# Nanobody design against a PemK family protein from Halobacteria

Target sequence: MTESEPAFDDLERGHIVLAPDPFKSDTDITRPWVVVNNEHHPFDAQQYVVMGLTTQTWYDARVPLNDDDYSHRQAPRDSSIVPHAVASLQPQLITDYVCRVRDEPLDLAVEMLLAYLR

Starting nanobody (VHH): EVQLLESGGGEVQPGGSLRLSCAASGFTDDDYPMSWYRQAPGKQREWVSHIRYDGDTNYAESVKGRFTISRDNAKNTLYLQMSSLRAEDTAVYYCARPIPEGDYYYRVWGQGTLVTVKP

In silico complex, binder last:
Amino acid sequence: MTESEPAFDDLERGHIVLAPDPFKSDTDITRPWVVVNNEHHPFDAQQYVVMGLTTQTWYDARVPLNDDDYSHRQAPRDSSIVPHAVASLQPQLITDYVCRVRDEPLDLAVEMLLAYLR
Amino acid sequence: EVQLLESGGGEVQPGGSLRLSCAASGFTDDDYPMSWYRQAPGKQREWVSHIRYDGDTNYAESVKGRFTISRDNAKNTLYLQMSSLRAEDTAVYYCARPIPEGDYYYRVWGQGTLVTVKP
Repeated sequence: MTESEPAFDDLERGHIVLAPDPFKSDTDITRPWVVVNNEHHPFDAQQYVVMGLTTQTWYDARVPLNDDDYSHRQAPRDSSIVPHAVASLQPQLITDYVCRVRDEPLDLAVEMLLAYLR
Repeated sequence: EVQLLESGGGEVQPGGSLRLSCAASGFTDDDYPMSWYRQAPGKQREWVSHIRYDGDTNYAESVKGRFTISRDNAKNTLYLQMSSLRAEDTAVYYCARPIPEGDYYYRVWGQGTLVTVKP
């Protein structure tokens, strides 16, 4: 049995979606984002806390994802979570669902972000 | 050079059927979903359906049970079988898919094909 694709107003931690980047003005340009918040977000399902993904491998400030880190589908390209590329995302900006990752890399990414903030 | 070319639009009576096609060319990857959107006169473009390379599909609630998306990966062609058509399905239908560049995905659109369901 396979997991069904989630509705964009029903995302959970670990879901990876395509949505615009705040640094791009063209809404036809998207990038992958992973949901890192839990259900305690004060506006859960109306907004999400997300981190960007990258295919770049030249720097240390990323959490690489391997095949075992995915719990539903896989990203189409080798990807890493970028903890400092954090944003809030509204469901209406989402254009596609990609895959889901397990908690372990998310926990590491959140710890890396906390190290930048504390 | 990437291209999406829609065809199959036309006039149809309520309750009728049409099959739309979208021929894709110039793409160098196959792992990305293809989508149908539509835009009725005076309204915003809205998502209708998508299909992934592995065949997983999803539909807007307004078309579930009436429309079927499919793809022929060997021909690089996307289809939308529309049945039980209603006046509110009148719109220009667009094919779309993302292409990756760096960390970003750029959406490519076709020119559109008009579907008119007579009142």

The site combines target strands, including Ile29 to Pro32 and Thr95 to Cys99, with loops bearing Glu5, Asp21, Asp28, Thr54, Thr55 and Arg73 to Arg77. The starting nanobody pairs its CDR3 backbone with target Asp28 and Thr30, while CDR1 reaches target Pro76 and CDR2 meets target Glu5 and Arg73. Residues are numbered sequentially along each chain, not by an antibody scheme.

All structures and outcomes here come from computed models of the complex, not from measurement. Each design is made from the best one so far, called the reference, and compared with it.

## 1. R52S and R107E

The pair R52S and R107E is predicted to be severely damaging. In the reference, binder Arg52 forms a salt bridge with target Glu5, and binder Arg107 lies against target Asp28, backbone bonded to backbone. The mutant has no reliable placement on the target. A glutamate beside target Asp28 may be repelled, though the loss of Arg52 could also contribute.

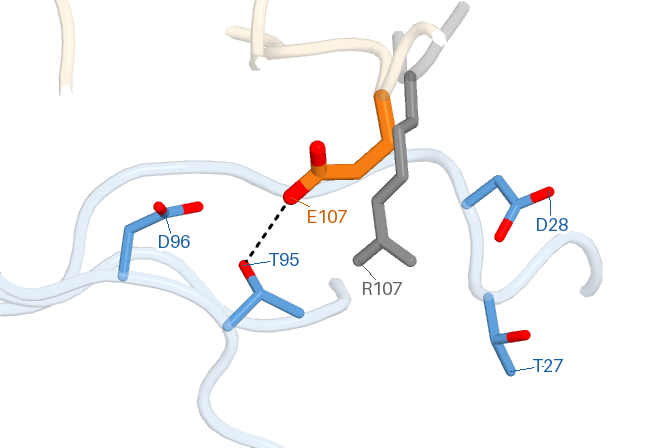
R107E near target Asp28, Thr95 and Asp96, with the old side chain gray, the new one orange and target residues blue. The close-ups each come from a single predicted structure, whose polar contacts are dashed; the text follows the consensus of the predictions, so the two can differ.

## 2. Y32M and D103H

With Y32M and D103H, predicted affinity falls sharply. Binder Tyr32 originally rests on target Pro76, and binder Asp103 hydrogen-bonds to target Thr54 and Thr55, including the latter's backbone. The new complex is too uncertain to read, but a bulkier histidine probably cannot reproduce the bonds of a compact carboxylate.

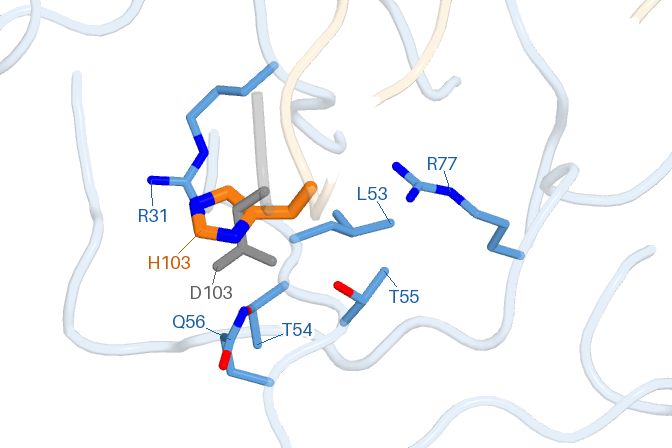
D103H beside target Arg31, Thr54 and Thr55.

## 3. Y32D and D56E

Y32D with D56E is predicted to be tolerated, with about no change, and the starting design remains the reference. Binder Glu56 preserves the salt bridge to target Arg73 but sits near the like charge of target Glu5. Binder Asp32 gives up the tyrosine's contact with target Pro76, which suggests that this contact is dispensable here.

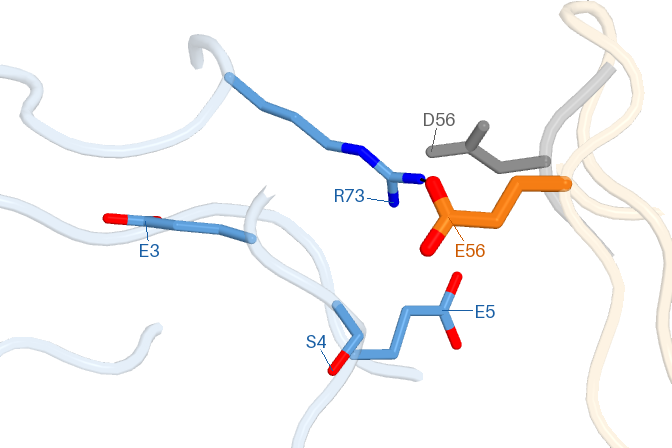
D56E with target Glu5 and Arg73.

## 4. N58H and Y106N

Combining N58H and Y106N makes predicted affinity fall steeply. Beforehand, binder Asn58 only grazes target Glu5, and binder Tyr106 leans on target Ile29. Afterwards, no convincing bound arrangement emerges. These modest contacts do not explain so large a loss.

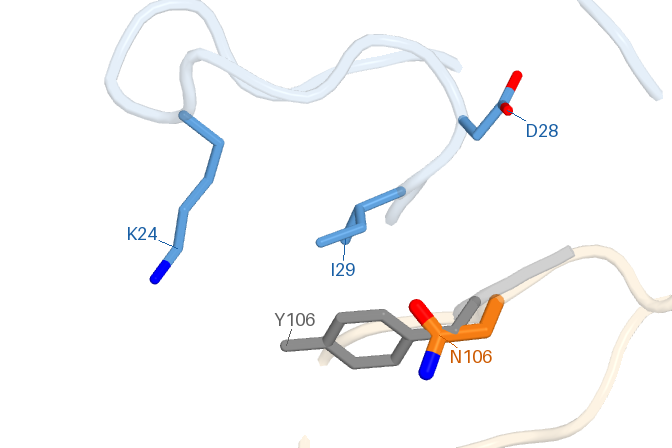
Y106N near target Lys24, Asp28 and Ile29.

## 5. P33W, R52L and N58D

P33W, R52L and N58D together are predicted to be advantageous, and this design becomes the reference. Binder Pro33 hardly reaches target Asp96, whereas Trp33 meets target Leu18. Binder Leu52 keeps the contact with target Arg73, losing both the arginine's salt bridge to target Glu5 and its like-charge encounter with Arg73. Binder Pro100 also gains contact with target Arg77.

Added nonpolar contact and relief of repulsion may outweigh the cost of placing binder Asp58 near target Glu5, but no mutation can be credited alone.

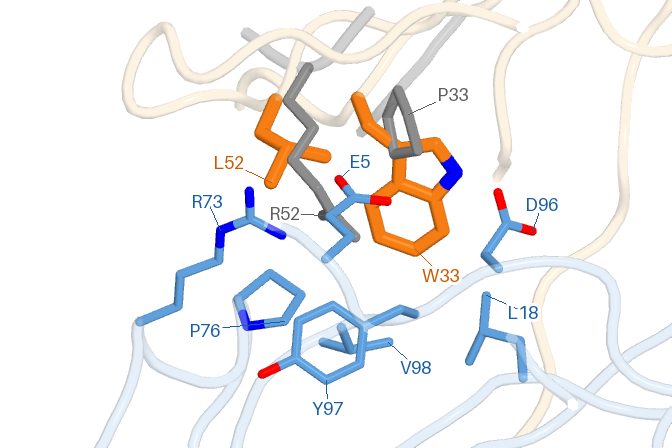
R52L and P33W among target Glu5, Leu18, Arg73 and Asp96.

## 6. D56W, D58Y and D103N

After D56W, D58Y and D103N, predicted affinity falls far below the reference, and the nanobody's position becomes uncertain. The mutations remove the charges behind the salt bridges from binder Asp56 to target Arg73 and, in this reference, from binder Asp103 to target Arg31. Those losses, or the bulky new rings, may outweigh any relief from taking binder Asp58 away from target Glu5.

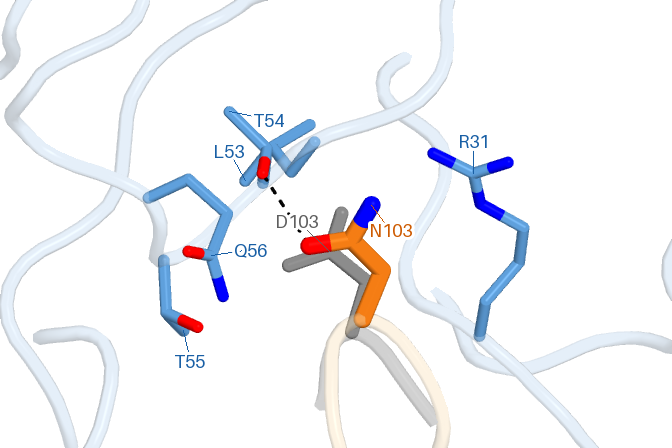
D103N next to target Arg31, Thr54 and Thr55.

## 7. P100L and Y104E

P100L plus Y104E is predicted to be highly damaging. In the reference, binder Pro100 touches target Arg77, while binder Tyr104 hydrogen-bonds to target Asp21 and nestles among target Lys24, Ile29 and Arg31. The mutant yields no dependable complex. Glutamate would remove the ring and bring a negative charge toward target Asp21, a plausible cause that cannot be separated from P100L.

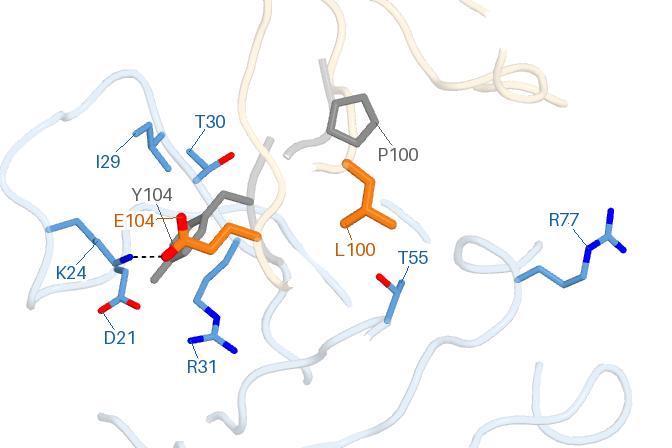
Y104E and P100L with target Asp21, Ile29, Arg31 and Arg77.

## 8. Y32Q and D103V

Y32Q and D103V bring a large fall in predicted affinity, leaving no trustworthy model of the new contacts. Valine cannot supply binder Asp103's side-chain bonds to target Arg31, Thr54 and Thr55. Because design 3 tolerates losing the contact between binder Tyr32 and target Pro76, position 103 is the likelier cause.

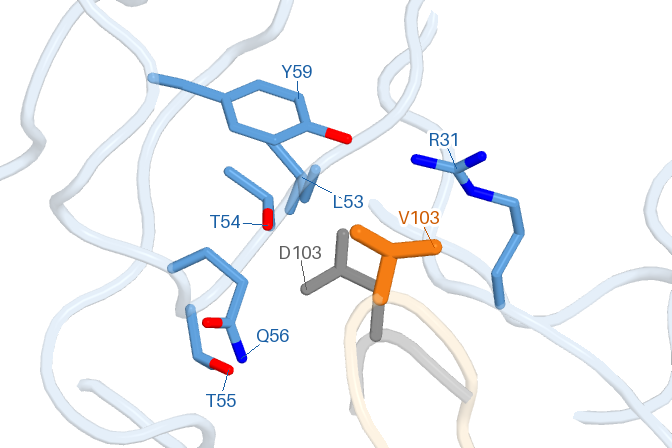
D103V alongside target Arg31, Thr54 and Thr55.

## 9. D56S and P98L

With D56S and P98L, predicted affinity rises sharply, and both mutations pass into the new reference. Binder Ser56 only brushes target Arg73, giving up the aspartate's salt bridge. Binder Leu98 lightly touches target Leu18 and Asp96, where proline has no consistent contact.

Elsewhere, binder Trp33 gains contact with target Val98, and binder Arg107 switches its salt bridge from target Asp28 to target Asp96. Binder Tyr32 leaves target Pro76, and binder Trp109 loses its hydrogen bond to target Asp28. The mutated residues' own contacts hardly explain the gain, which may come from their neighbours resettling.

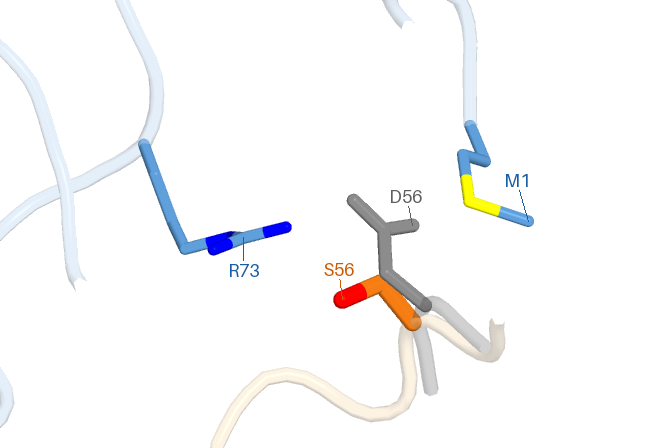
D56S with target Met1 and Arg73.

## 10. S56P and Y105D

Introducing S56P and Y105D is predicted to be very damaging. Binder Ser56 has only a glancing contact with target Arg73, but binder Tyr105 covers target Leu18 and Pro32 and pairs its backbone with target Thr30. The mutant cannot be placed with confidence. Aspartate probably suits that nonpolar patch poorly, and proline may also distort CDR2.

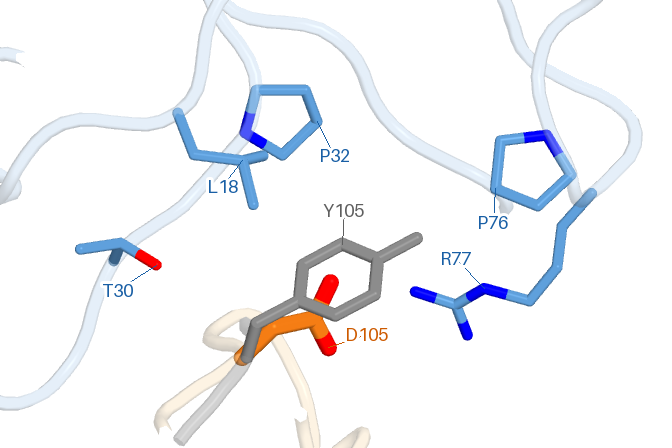
Y105D laid onto the earlier design's pose, near target Leu18, Thr30 and Pro32.

## 11. L52P and Y106E

When L52P and Y106E are made, predicted affinity rises, and the design takes over as the reference. Both positions keep their partners: binder Pro52 sits against target Arg73, and binder Glu106 against target Ile29, so the latter contact needs no aromatic ring.

Binder Tyr32, Tyr53 and Arg107 gain contact with target Pro76, Val98 and Asp28, respectively, while binder Tyr104 parts from target Lys24. Proline may hold CDR2 in a shape that presents Tyr53 well, although its effect is not isolated from Y106E.

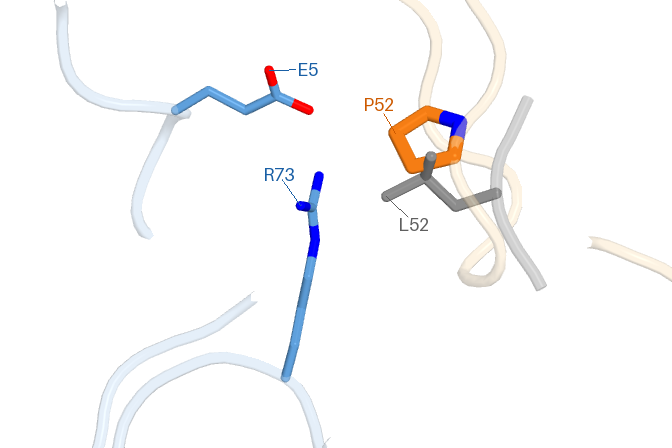
L52P beside target Glu5 and Arg73.

## 12. Y53E, L98V and P100K

The set Y53E, L98V and P100K is predicted to be strongly damaging. Binder Tyr53 spreads across target Arg73 to Pro76 and Val98, hydrogen-bonding to the backbones of target Gln74 and Val98. Glu53 merely skims target Pro76, and binder Pro52 and Asp54 lose their hold on target Arg73.

Binder Val98 stays marginal, like the leucine before it. Binder Lys100 trades a faint contact with target Arg77 for a hydrogen bond to target Thr55 and contact with target Pro76, apparently too little to offset the losses in CDR2.

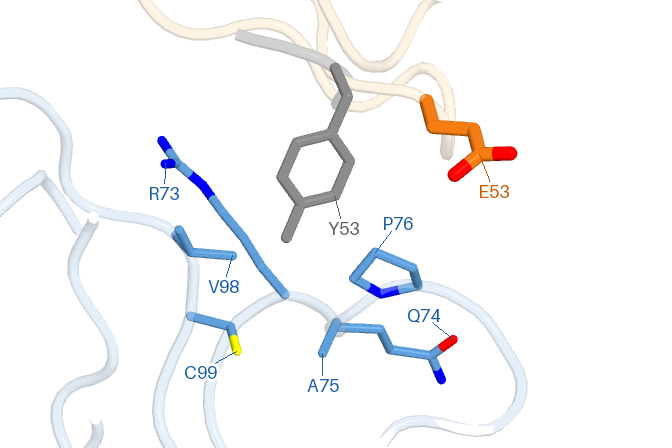
Y53E against target Arg73 to Pro76 and Val98.

## 13. W33I, S56D and E106Y

W33I, S56D and E106Y cause predicted affinity to fall heavily. Binder Trp33 spans target Pro76, Asp96 and Val98, whereas the smaller Ile33 makes no lasting contact. Binder Ser56 hydrogen-bonds to target Arg73 in this reference, and Asp56 neither keeps that bond nor recovers its earlier salt bridge. Binder Tyr106 still touches target Ile29.

Losing the broad indole is a plausible cause, but the other mutations undo parts of earlier gains and may share the blame.

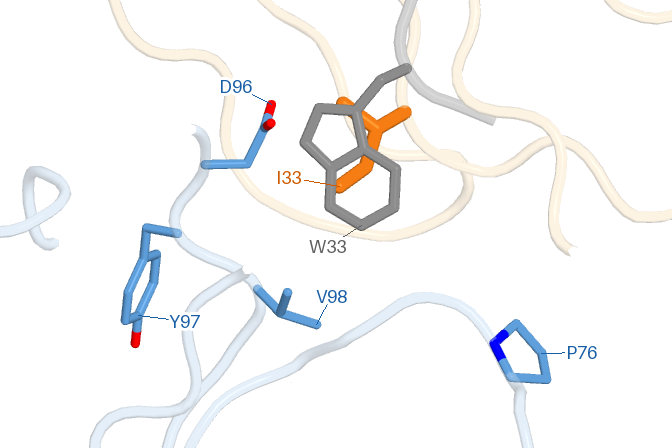
W33I facing target Pro76, Asp96 and Val98.

## 14. G102P and Y105R

G102P together with Y105R is predicted to be severely damaging, and no well-defined complex results. In the reference, the backbone of binder Gly102 hydrogen-bonds to target Arg77, and binder Tyr105 lies on target Leu18. Proline may forbid a turn that glycine allows, while arginine would put a charge on a nonpolar surface close to target Arg77.

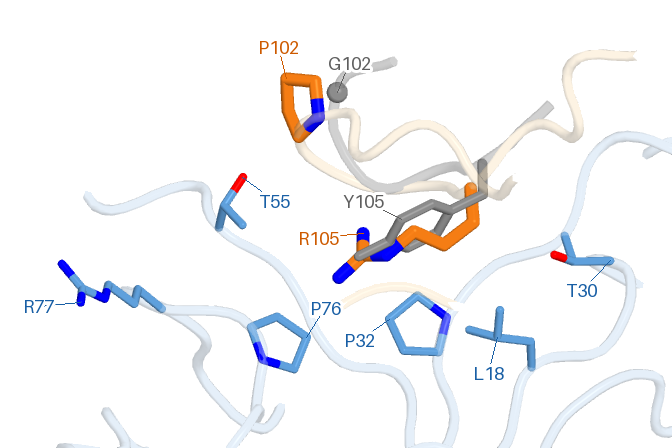
Y105R and G102P near target Leu18, Thr30 and Arg77.

## 15. Y32H and Y105W

For Y32H and Y105W, predicted affinity falls a long way. Binder Trp105 retains the tyrosine's contacts with target Leu18 and Thr30 and extends to target Pro32, Thr55, Pro76 and Ser79. Binder His32 loses touch with target Pro76 and Arg77.

The nanobody also shifts. Its Trp47 now meets target Glu5 and Arg73, but its Trp33, His50 and Pro52 lose their links to target Asp96, Glu5 and Arg73, respectively. The larger ring may gain local contact at the expense of the overall fit.

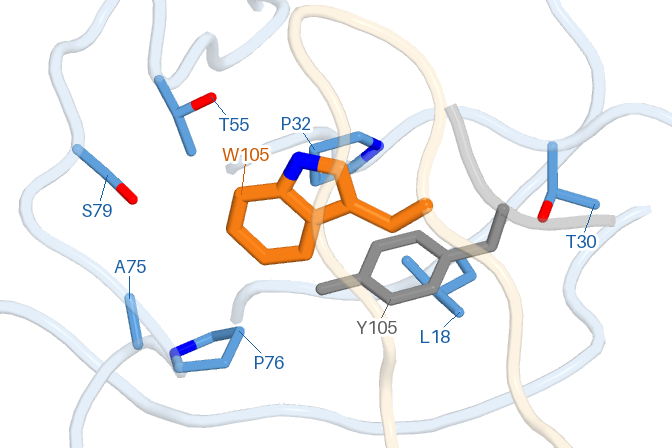
Y105W among target Leu18, Pro32, Thr55, Pro76 and Ser79.

## 16. P52F and Y53T

The combination of P52F and Y53T is predicted to be highly damaging. Binder Phe52 keeps contact with target Arg73 and adds target Val98, but Thr53 retains only a light touch on target Pro76. Binder Tyr32, Trp33 and Asp54 lose contacts too. Threonine seems too short to replace the tyrosine's packing and hydrogen bonds, and a ring next door does not compensate.

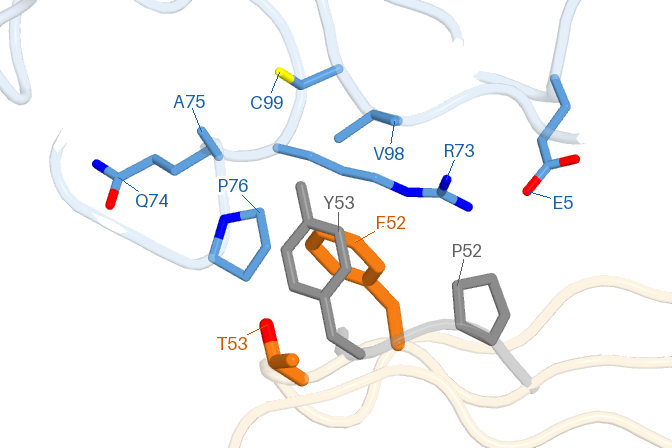
Y53T and P52F with target Arg73 to Pro76 and Val98.

## 17. P100E and Y104M

With P100E and Y104M, predicted affinity falls steeply. Binder Glu100 turns a faint contact with target Arg77 into a salt bridge. Binder Met104 fits against target Lys24, Ile29 and Arg31 but lacks the tyrosine's hydrogen bond to target Asp21. Further away, binder Tyr53 loses packing with target Arg73 to Ala75. As in design 7, the loss of Tyr104 is a reasonable suspect, though both designs also replace Pro100.

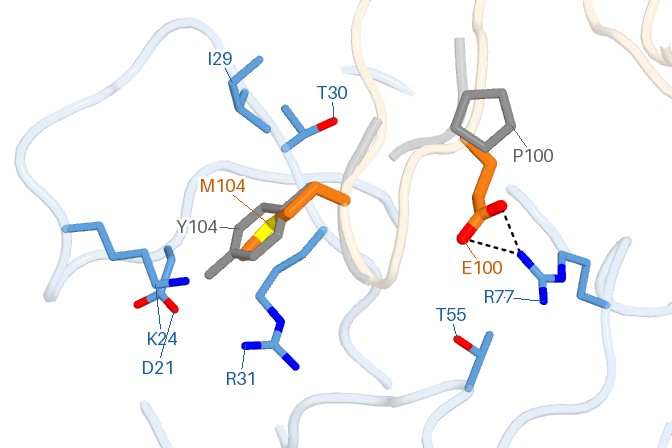
Y104M and P100E near target Asp21, Lys24, Arg31 and Arg77.

## 18. H50K and D54Y

H50K paired with D54Y is predicted to be very damaging. Binder Lys50 exchanges the histidine's hydrogen bond to target Glu5 for a salt bridge with target Asp96. Binder Tyr54 stays against target Arg73 and bonds to the backbone of target Gln74, but forfeits the aspartate's salt bridge to Arg73.

Binder Tyr53 loses its own bond to that backbone, and both it and Pro52 slip off target Arg73. The new contacts appear to displace a more favorable arrangement.

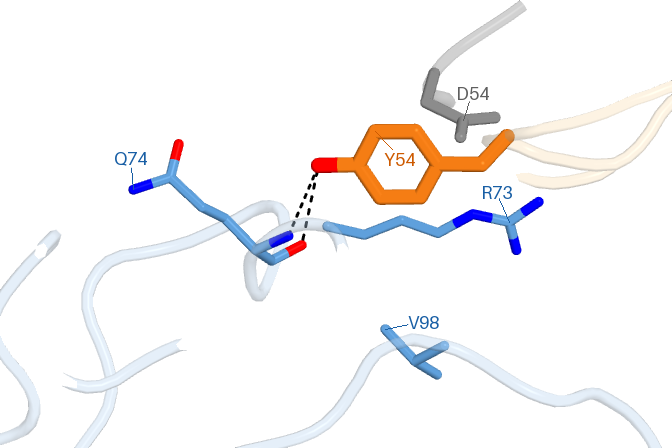
D54Y beside target Arg73, Gln74 and Val98.

## 19. P52Y and Y105L

P52Y and Y105L lead to a large fall in predicted affinity. Binder Tyr52 adds hydrogen bonds to target Glu5 and Arg73, and binder Leu105 preserves the contacts with target Leu18 and Thr30. However, binder Tyr53 no longer lies against target Gln74, Ala75 and Val98. A bulky residue at 52 may dislodge its neighbour, although a cost from Y105L cannot be excluded.

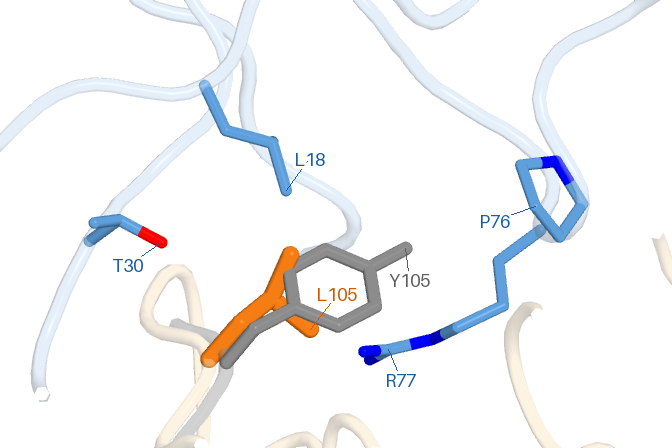
Y105L with target Leu18, Thr30, Pro76 and Arg77.

## The best design

Design 11 is the best overall, with predicted affinity far above that of the start. Relative to the starting nanobody, it carries P33W, R52P, D56S, N58D, P98L and Y106E, and its interface is modelled with confidence.

Final sequence: EVQLLESGGGEVQPGGSLRLSCAASGFTDDDYWMSWYRQAPGKQREWVSHIPYDGSTDYAESVKGRFTISRDNAKNTLYLQMSSLRAEDTAVYYCARLIPEGDYYERVWGQGTLVTVKP

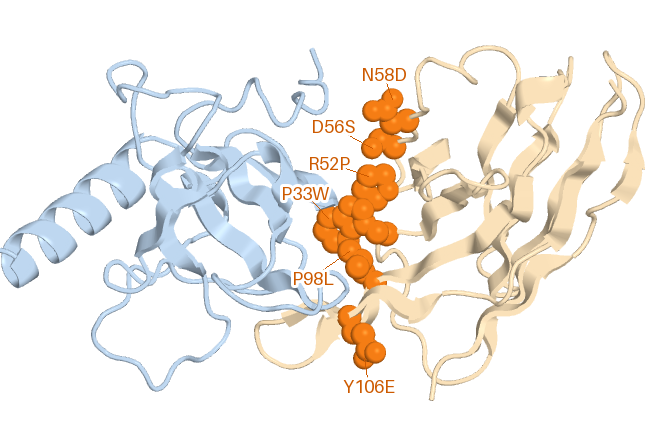
The whole final complex, with the target pale blue, the binder pale orange and side chains that differ from the start as orange spheres.

## What this target wants from a binder

Every design changes several residues, so preferences at single positions are inferences. In CDR3, the predictions favor backbone pairing from binder positions 105 and 107 to target Thr30 and Asp28. Around it they favor a flexible Gly102, a short carboxylate at 103 for target Thr54 and Thr55, and tyrosines at 104 for target Asp21 and at 105 for target Leu18. Binder Arg107 complements target Asp96, framework Trp109 meets target Asp28, and position 106 accepts glutamate.

In CDR1 and CDR2, the predictions favor broad aromatics, Trp33 and Tyr53, over target Pro76 and Val98. Target Arg73 is best served by a compact nonpolar residue at binder position 52, an aspartate at 54 and a small polar residue at 56, while binder His50 bonds to target Glu5.

The predictions disfavor designs that shrink binder Trp33 or Tyr53, replace Asp103 or Tyr104, place an aromatic ring at 52, or put a charge or a larger ring at 105. A new salt bridge or hydrogen bond is not expected to help if it pulls Tyr53 and its neighbours away from the target loop around Arg73.